# Fitting a nanobody to a phage tail tape measure protein

This site on a bacterial phage tail tape measure protein poses a mixed chemical problem. Its largely helical surface places small nonpolar residues and tryptophans beside lysines and glutamates, so a binder must cover greasy patches while accommodating both signs of charge. All structures and binding effects here come from calculation, with none from experiment.

Target sequence: MKFSHITGSDGVQAVQLITRAMGDAGIEADEYQSVLDMVAKAAQASGISVDTLADSITKYGAPMRAMGFEMKESIALFSQWEKSGVNTEIAFNGLKKAISNWGKAGKDPREEFKKTLAEIER

Starting nanobody: QVQLQESGGGLVQPGGSLRLSCAASGDISRILLMGWYRQSPGKQRELVATILIDGVTAHVYSVKGRFTISRENAKNAWYLQMNSLKPEDTGVYYCHAILLSGRQSWGQGTQVTVSS

The predicted pose of the binder on its target:
Amino acid sequence: MKFSHITGSDGVQAVQLITRAMGDAGIEADEYQSVLDMVAKAAQASGISVDTLADSITKYGAPMRAMGFEMKESIALFSQWEKSGVNTEIAFNGLKKAISNWGKAGKDPREEFKKTLAEIER
Amino acid sequence: QVQLQESGGGLVQPGGSLRLSCAASGDISRILLMGWYRQSPGKQRELVATILIDGVTAHVYSVKGRFTISRENAKNAWYLQMNSLKPEDTGVYYCHAILLSGRQSWGQGTQVTVSS
Repeated sequence: MKFSHITGSDGVQAVQLITRAMGDAGIEADEYQSVLDMVAKAAQASGISVDTLADSITKYGAPMRAMGFEMKESIALFSQWEKSGVNTEIAFNGLKKAISNWGKAGKDPREEFKKTLAEIER
Repeated sequence: QVQLQESGGGLVQPGGSLRLSCAASGDISRILLMGWYRQSPGKQRELVATILIDGVTAHVYSVKGRFTISRENAKNAWYLQMNSLKPEDTGVYYCHAILLSGRQSWGQGTQVTVSS
């Protein structure tokens, strides 16, 4: 089932944006359908527009990957931040600060991030 | 998880001061931002002030210069110092947190009444 068939005519613009973001994040073409499905699912579940999620992926997808986060994890965070009304730039910078603070406190950032992901869907 | 409990509300005359406290339990290192909201009778709950994990604060215009949000990490607590109180500040004040996961946590509320 094509992404645009699920999301209607506005989905063509979102596919173009997400394709650009996936290229920027270094995602292989054989993963494109999986990422598109993740975005469609996240948009449907959260009520956040595909355009908004695509914009977040374009701006923050590569930095999230550089910090060791998978695209699925990043999309889940982006949709939760938007659903909660928090500006994504503020939330992303807050995540960077939290990682720094965890390191100073001797905590493993990967374990703290797992705790954060576990709170999604609760 | 983070649980929040407010304290410090009460009855005060116009021009007076109060300091609200919010005690947090749980892992506050995952709090993205804290806020204070208030709800006046017959109105919707509204934002008063926020403080981000990096210490940046913001206050709504109607309280700017009179209210100050702050935090004390050593006590897992944040505060709302309210000076020059007016009758229109009357309401229930709620402590609020947004976690890095996007989940929200709310306190139970503390009553502030500004009346002569």

Numbering runs sequentially along each chain, without an antibody scheme. Mutations are always in the binder, and each round is compared with the incumbent, the best design so far.

## Round 1

Leu32→Ile/Ile53→Thr/Leu99→Lys is predicted to weaken binding greatly. In the starting design, binder Leu32 in CDR1 rests on target Ala91 and Gly94, Ile53 in CDR2 covers target Gly94, Lys97 and Ala98, and Leu99 in CDR3 grazes target Glu119. The variant has no reliable pose. Altered branching and added polarity may spoil the fit to this nonpolar helix face.

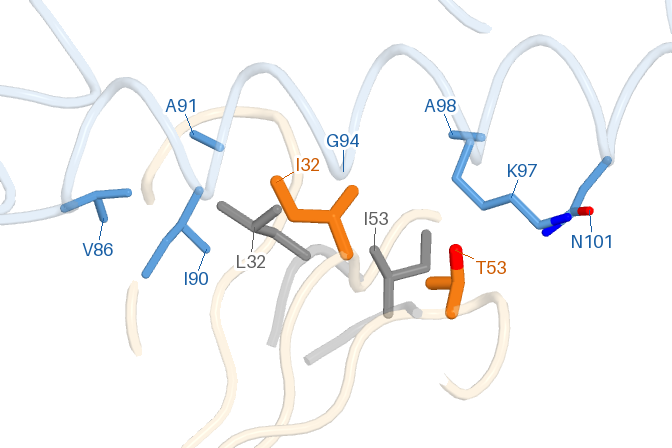
Leu32→Ile and Ile53→Thr near target Ala91, Gly94 and Ala98, with old side chains gray, new ones orange and target residues blue. The close-ups each come from a single predicted structure, whose polar contacts are dashed; the description keeps to bonds found in a majority of the models.

## Round 2

Ser101→Lys/Arg103→His/Gln104→His is predicted to weaken binding sharply. In the incumbent's CDR3, Ser101 hydrogen-bonds to target Glu119, Arg103 bonds to that residue's backbone, and Gln104 brushes target Ser84. The variant cannot be placed confidently. Lysine might complement the glutamate's charge, but perhaps cannot fit where serine does.

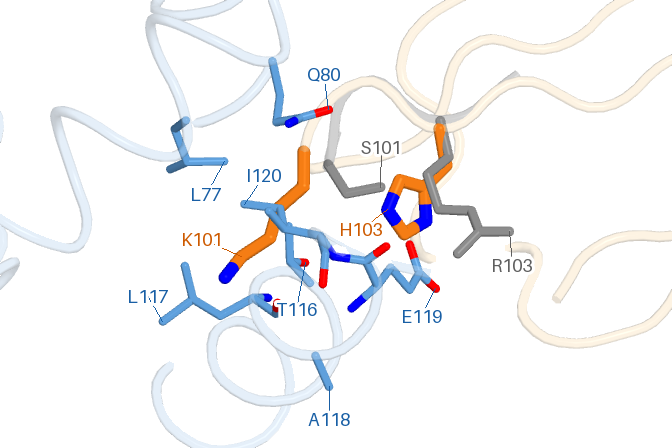
Ser101→Lys and Arg103→His overlaid on the earlier pose, near target Glu119 and Ile120.

## Round 3

Ser29→Ile/Arg30→Ile is predicted to weaken binding. Binder Ser29 hydrogen-bonds to target Trp102, while Arg30 lies against that ring and close to the like-charged target Lys115. Two isoleucines remove the repulsion but also all side-chain hydrogen bonding here, which may be why no dependable pose emerges.

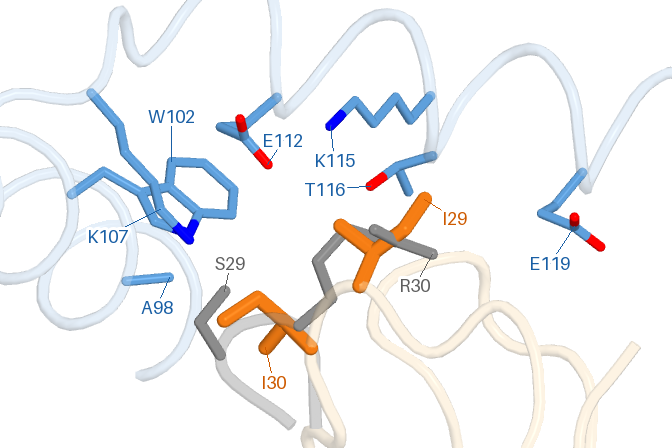
Ser29→Ile and Arg30→Ile near target Trp102, Glu112 and Lys115.

## Round 4

A large predicted weakening of binding follows Ile98→Arg/Leu99→Lys/Gln104→Thr. Binder Ile98 makes a hydrophobic contact with target Val86, whereas the other two positions are peripheral. The variant's placement is uncertain. Putting a charge against valine is a plausible cost, though it is not tested alone.

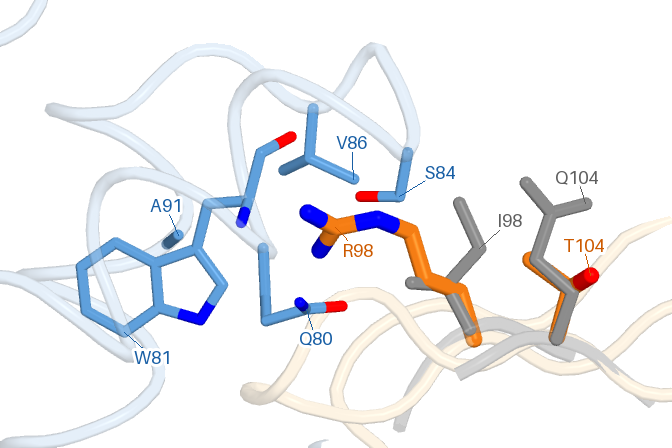
Ile98→Arg and Gln104→Thr superimposed on the earlier pose, near target Ser84 and Val86.

## Round 5

With Ile53→Arg/Asp54→Ser/Leu99→Asn, binding is predicted to weaken substantially. Binder Ile53 and, marginally, Asp54 touch target Lys97. The mutations add a positive charge and remove a negative one beside that lysine, so repulsion could explain the lack of a settled pose.

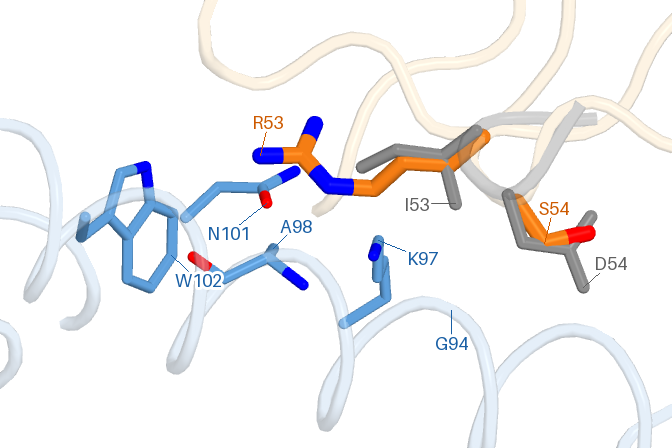
Ile53→Arg and Asp54→Ser laid over the earlier pose, near target Gly94, Lys97 and Ala98.

## Round 6

Leu32→Tyr/Ser101→Leu is predicted to weaken binding severely, and the model finds no convincing arrangement. Tyrosine may be too bulky for binder Leu32's place over target Ala91 and Gly94, and leucine cannot reproduce binder Ser101's side-chain hydrogen bonding with target Glu119.

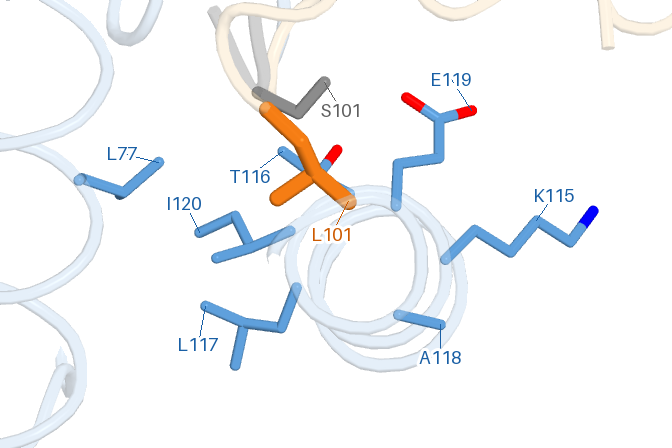
Ser101→Leu overlaid on the earlier pose, near target Thr116, Glu119 and Ile120.

## Round 7

Met34→Val/Arg103→Lys is predicted to strengthen binding, and it becomes the incumbent. Binder position 34, in CDR1, has no persistent target contact before or after. Lys103 only skims target Glu119 and Arg122, losing arginine's hydrogen bond to the Glu119 backbone.

These local contacts do not explain the gain. Elsewhere, binder Arg30 now forms salt bridges with target Glu112 and Glu119, and binder Gln104 bonds to the backbone of target Ser84. The loops may have settled differently, but neither mutation can be credited alone.

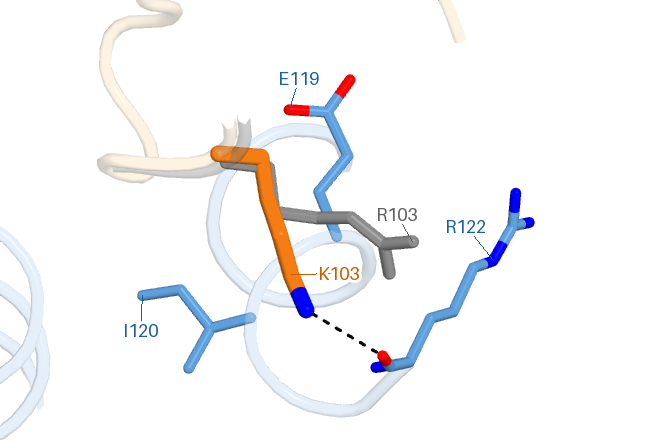
Arg103→Lys beside target Glu119, Ile120 and Arg122.

## Round 8

Arg30→Tyr/Leu32→Lys is predicted to weaken binding by a wide margin, with no trustworthy pose. Tyrosine cannot keep binder Arg30's salt bridges. Lysine brings charge to the nonpolar patch of target Val86, Ala91 and Gly94 that Leu32 covers in the incumbent.

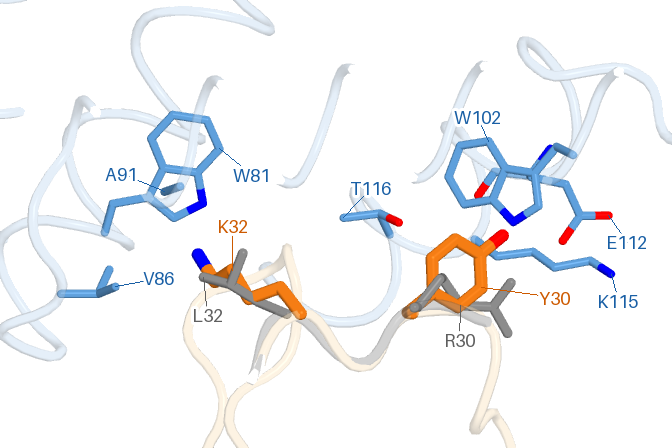
Arg30→Tyr and Leu32→Lys placed on the earlier pose, near target Val86, Ala91, Trp102 and Glu112.

## Round 9

For Leu32→Ile/Asp54→Asn, the prediction is much weaker binding. Though both substitutions look conservative, the pose is unresolved. Isoleucine branches nearer the backbone than leucine and may sit poorly over target Ala91 and Gly94. Asparagine removes the negative charge that binder Asp54 holds against target Lys97. Either could matter.

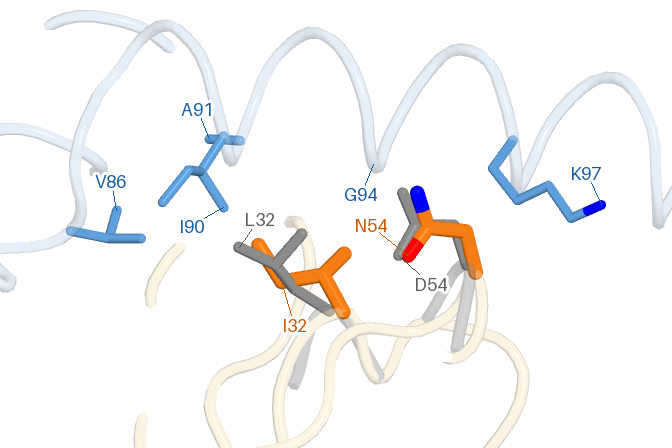
Leu32→Ile and Asp54→Asn superimposed on the earlier pose, near target Ala91, Gly94 and Lys97.

## Round 10

Ser29→Phe/Arg30→Lys is predicted to weaken binding considerably. Binder Phe29 trades serine's hydrogen bond for packing against target Ala98, Asn101 and Trp102. Lys30 keeps the Trp102 contact and the Glu119 salt bridge but loses target Glu112, Lys115 and Thr116. In CDR2, Ile53 leaves target Ala98 and Asp54 leaves target Lys97, suggesting that the new packing comes at a neighboring loop's expense.

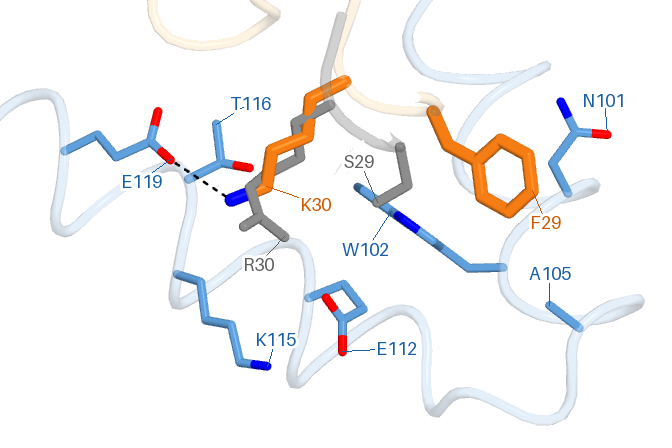
Ser29→Phe and Arg30→Lys near target Asn101, Trp102, Glu112 and Glu119.

## Round 11

Arg30→Ser/Ile53→Pro/Gln104→Asp is predicted to weaken binding drastically and yields no credible pose. Serine is probably too short to span target Trp102 and Glu112 as binder Arg30 does. Proline constrains the CDR2 backbone, and aspartate may not sustain binder Gln104's bond to the backbone of target Ser84.

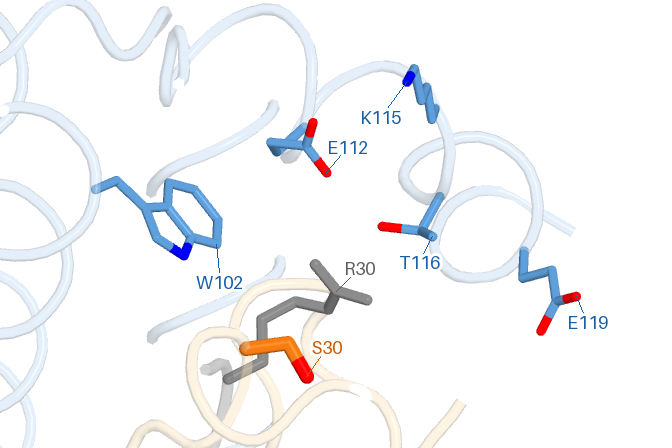
Arg30→Ser near target Trp102, Glu112 and Glu119.

## Round 12

Ser29→Met/Arg30→His/Ile53→Val is predicted to strengthen binding and takes over as incumbent. Binder Met29 stretches across target Asn101, Trp102, Ala105 and Lys107, bonding to Trp102 through its backbone. His30 gives up arginine's salt bridges but stays against target Trp102 and Lys115 and hydrogen-bonds to target Glu112 and Thr116. A compact, largely neutral ring plausibly suits this mix of charges.

Binder Val53 retains target Gly94 and Lys97 but loses Ala98, which binder Leu100 now touches. Binder Asp27 also ceases to sit near the like-charged target Glu112.

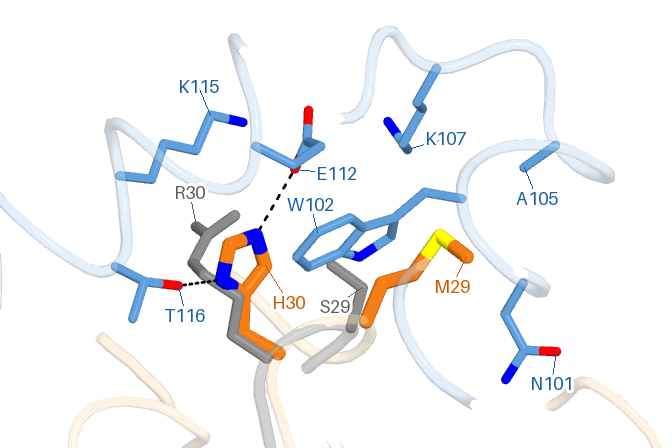
Ser29→Met and Arg30→His among target Asn101, Trp102, Glu112 and Thr116.

## Round 13

Leu52→Gly/Val53→Asp/Asp54→Leu is predicted to weaken binding heavily. Binder Gly52 loses leucine's contact with target Ile90. Asp53 abandons target Gly94 and only grazes target Lys97 and Asn101. Leu54 does lean on Lys97, and binder Asp27 gains a salt bridge with target Lys115, but these apparently cannot replace the lost nonpolar cover.

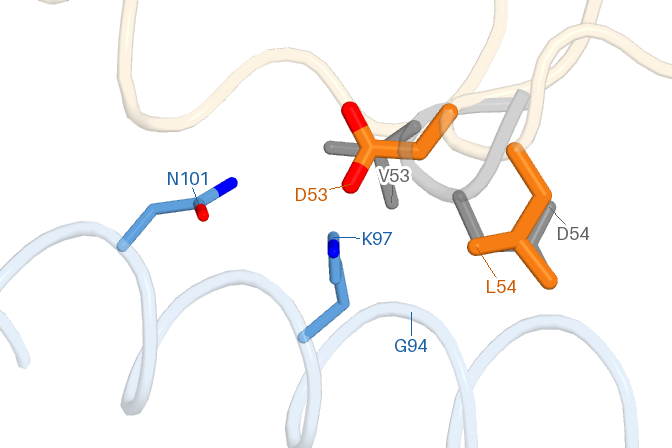
Val53→Asp and Asp54→Leu near target Gly94, Lys97 and Asn101.

## Round 14

Binding is predicted to weaken greatly with His30→Tyr/Leu52→Gln, and the variant's position is indeterminate. Tyrosine remains aromatic but is probably too long to reproduce binder His30's bonds to target Glu112 and Thr116. Glutamine puts a polar amide where binder Leu52 meets target Ile90.

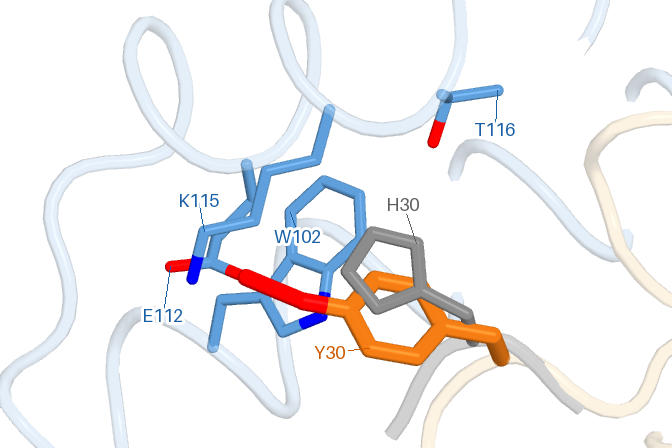
His30→Tyr near target Trp102, Glu112 and Thr116.

## Round 15

Leu32→Thr/Gly102→Pro is predicted to weaken binding steeply, leaving no well-defined pose. Threonine offers less nonpolar surface to target Ala91 and Gly94. Binder Gly102 bonds through its backbone to target Ser84, and proline, which is rigid and lacks an amide hydrogen, could disrupt that part of CDR3.

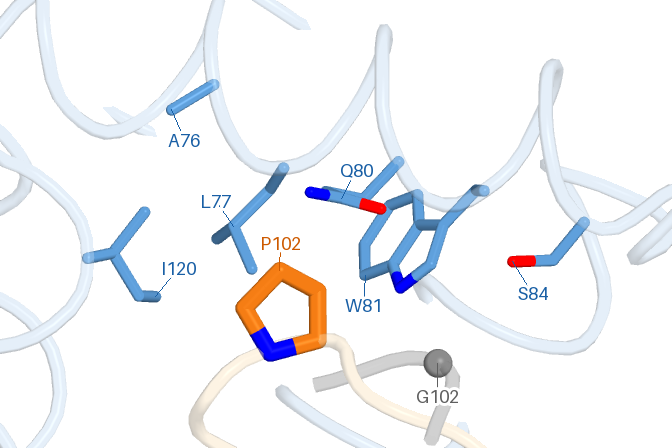
Gly102→Pro near target Gln80, Trp81 and Ser84.

## Round 16

Met29→Ser/Val53→Ile is predicted to leave binding essentially unchanged, so the incumbent stays. Binder Ser29 loses methionine's broad packing but hydrogen-bonds to target Trp102, while Ile53 regains target Ala98.

This variant differs from the round 7 design only by Arg30→His, yet it matches the round 12 design. Histidine therefore appears to account for most of that round's predicted gain.

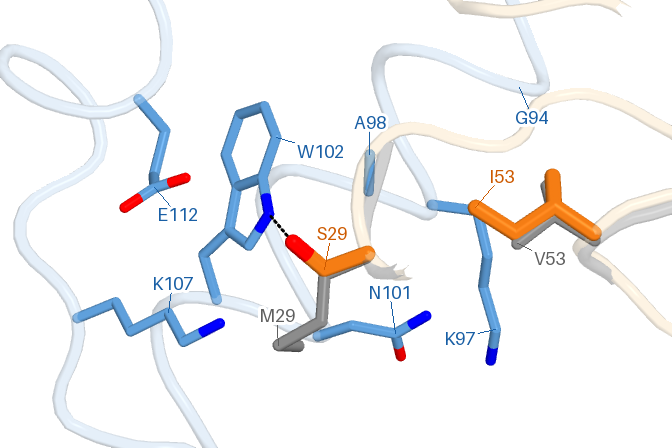
Met29→Ser and Val53→Ile near target Lys97, Ala98 and Trp102.

## Round 17

Asp27→Glu/Asp54→Leu/Ser101→Arg is predicted to weaken binding strongly, without a reliable pose. Binder Asp27 and Asp54 only brush target Lys115 and Lys97, respectively, whereas Ser101 hydrogen-bonds to target Glu119. Arginine, like lysine and leucine earlier, may be too large there, though none is tested alone.

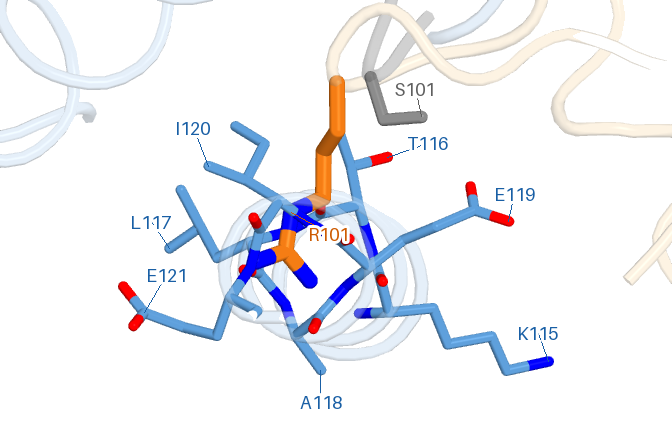
Ser101→Arg overlaid on the earlier pose, near target Lys115, Thr116 and Glu119.

## The resulting design

The best design is that of round 12, carrying Ser29→Met/Arg30→His/Met34→Val/Ile53→Val/Arg103→Lys. It is predicted to bind far more strongly than the start, with moderate confidence in the modelled interface.

Final nanobody: QVQLQESGGGLVQPGGSLRLSCAASGDIMHILLVGWYRQSPGKQRELVATILVDGVTAHVYSVKGRFTISRENAKNAWYLQMNSLKPEDTGVYYCHAILLSGKQSWGQGTQVTVSS

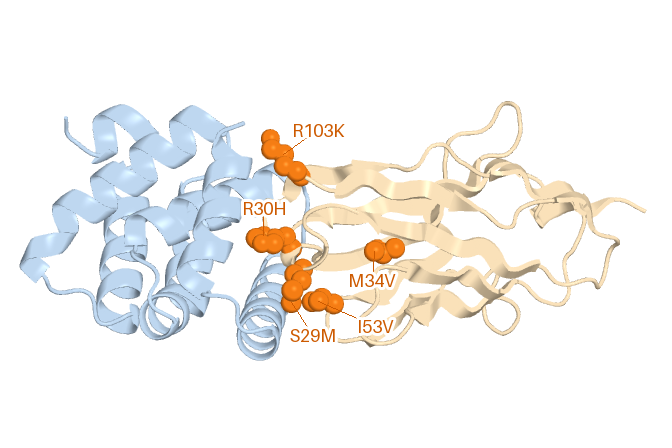
The final complex, with the target pale blue, the binder pale orange and side chains that differ from the start as orange spheres.

## What this target wants from a binder

In CDR1, the predictions most clearly favor histidine at binder position 30, lying against target Trp102 and hydrogen-bonding to target Glu112 and Thr116. Met29 with Val53 serves about as well as Ser29 with Ile53.

They also favor aliphatic cover of the nonpolar surface: binder Leu32 over target Ala91 and Gly94, Leu52 against target Ile90, valine or isoleucine at 53 over target Gly94 and Lys97, and Ile98 against target Val86. Binder Leu100, never varied, contacts target Leu95, Ala98 and Trp102 and bonds through its backbone to target Trp81.

Further along CDR3, the favored design keeps a small, polar Ser101 for target Glu119 and a flexible Gly102 for target Ser84. Its Lys103, favored together with Val34, touches target Glu119 and bonds to the backbone of target Arg122.

The predictions disfavor variants that replace Leu32, put charged or polar groups at the aliphatic positions, enlarge Ser101, remove Asp54's charge or introduce proline into these loops. Because those mutations always come with others, each warning remains an inference.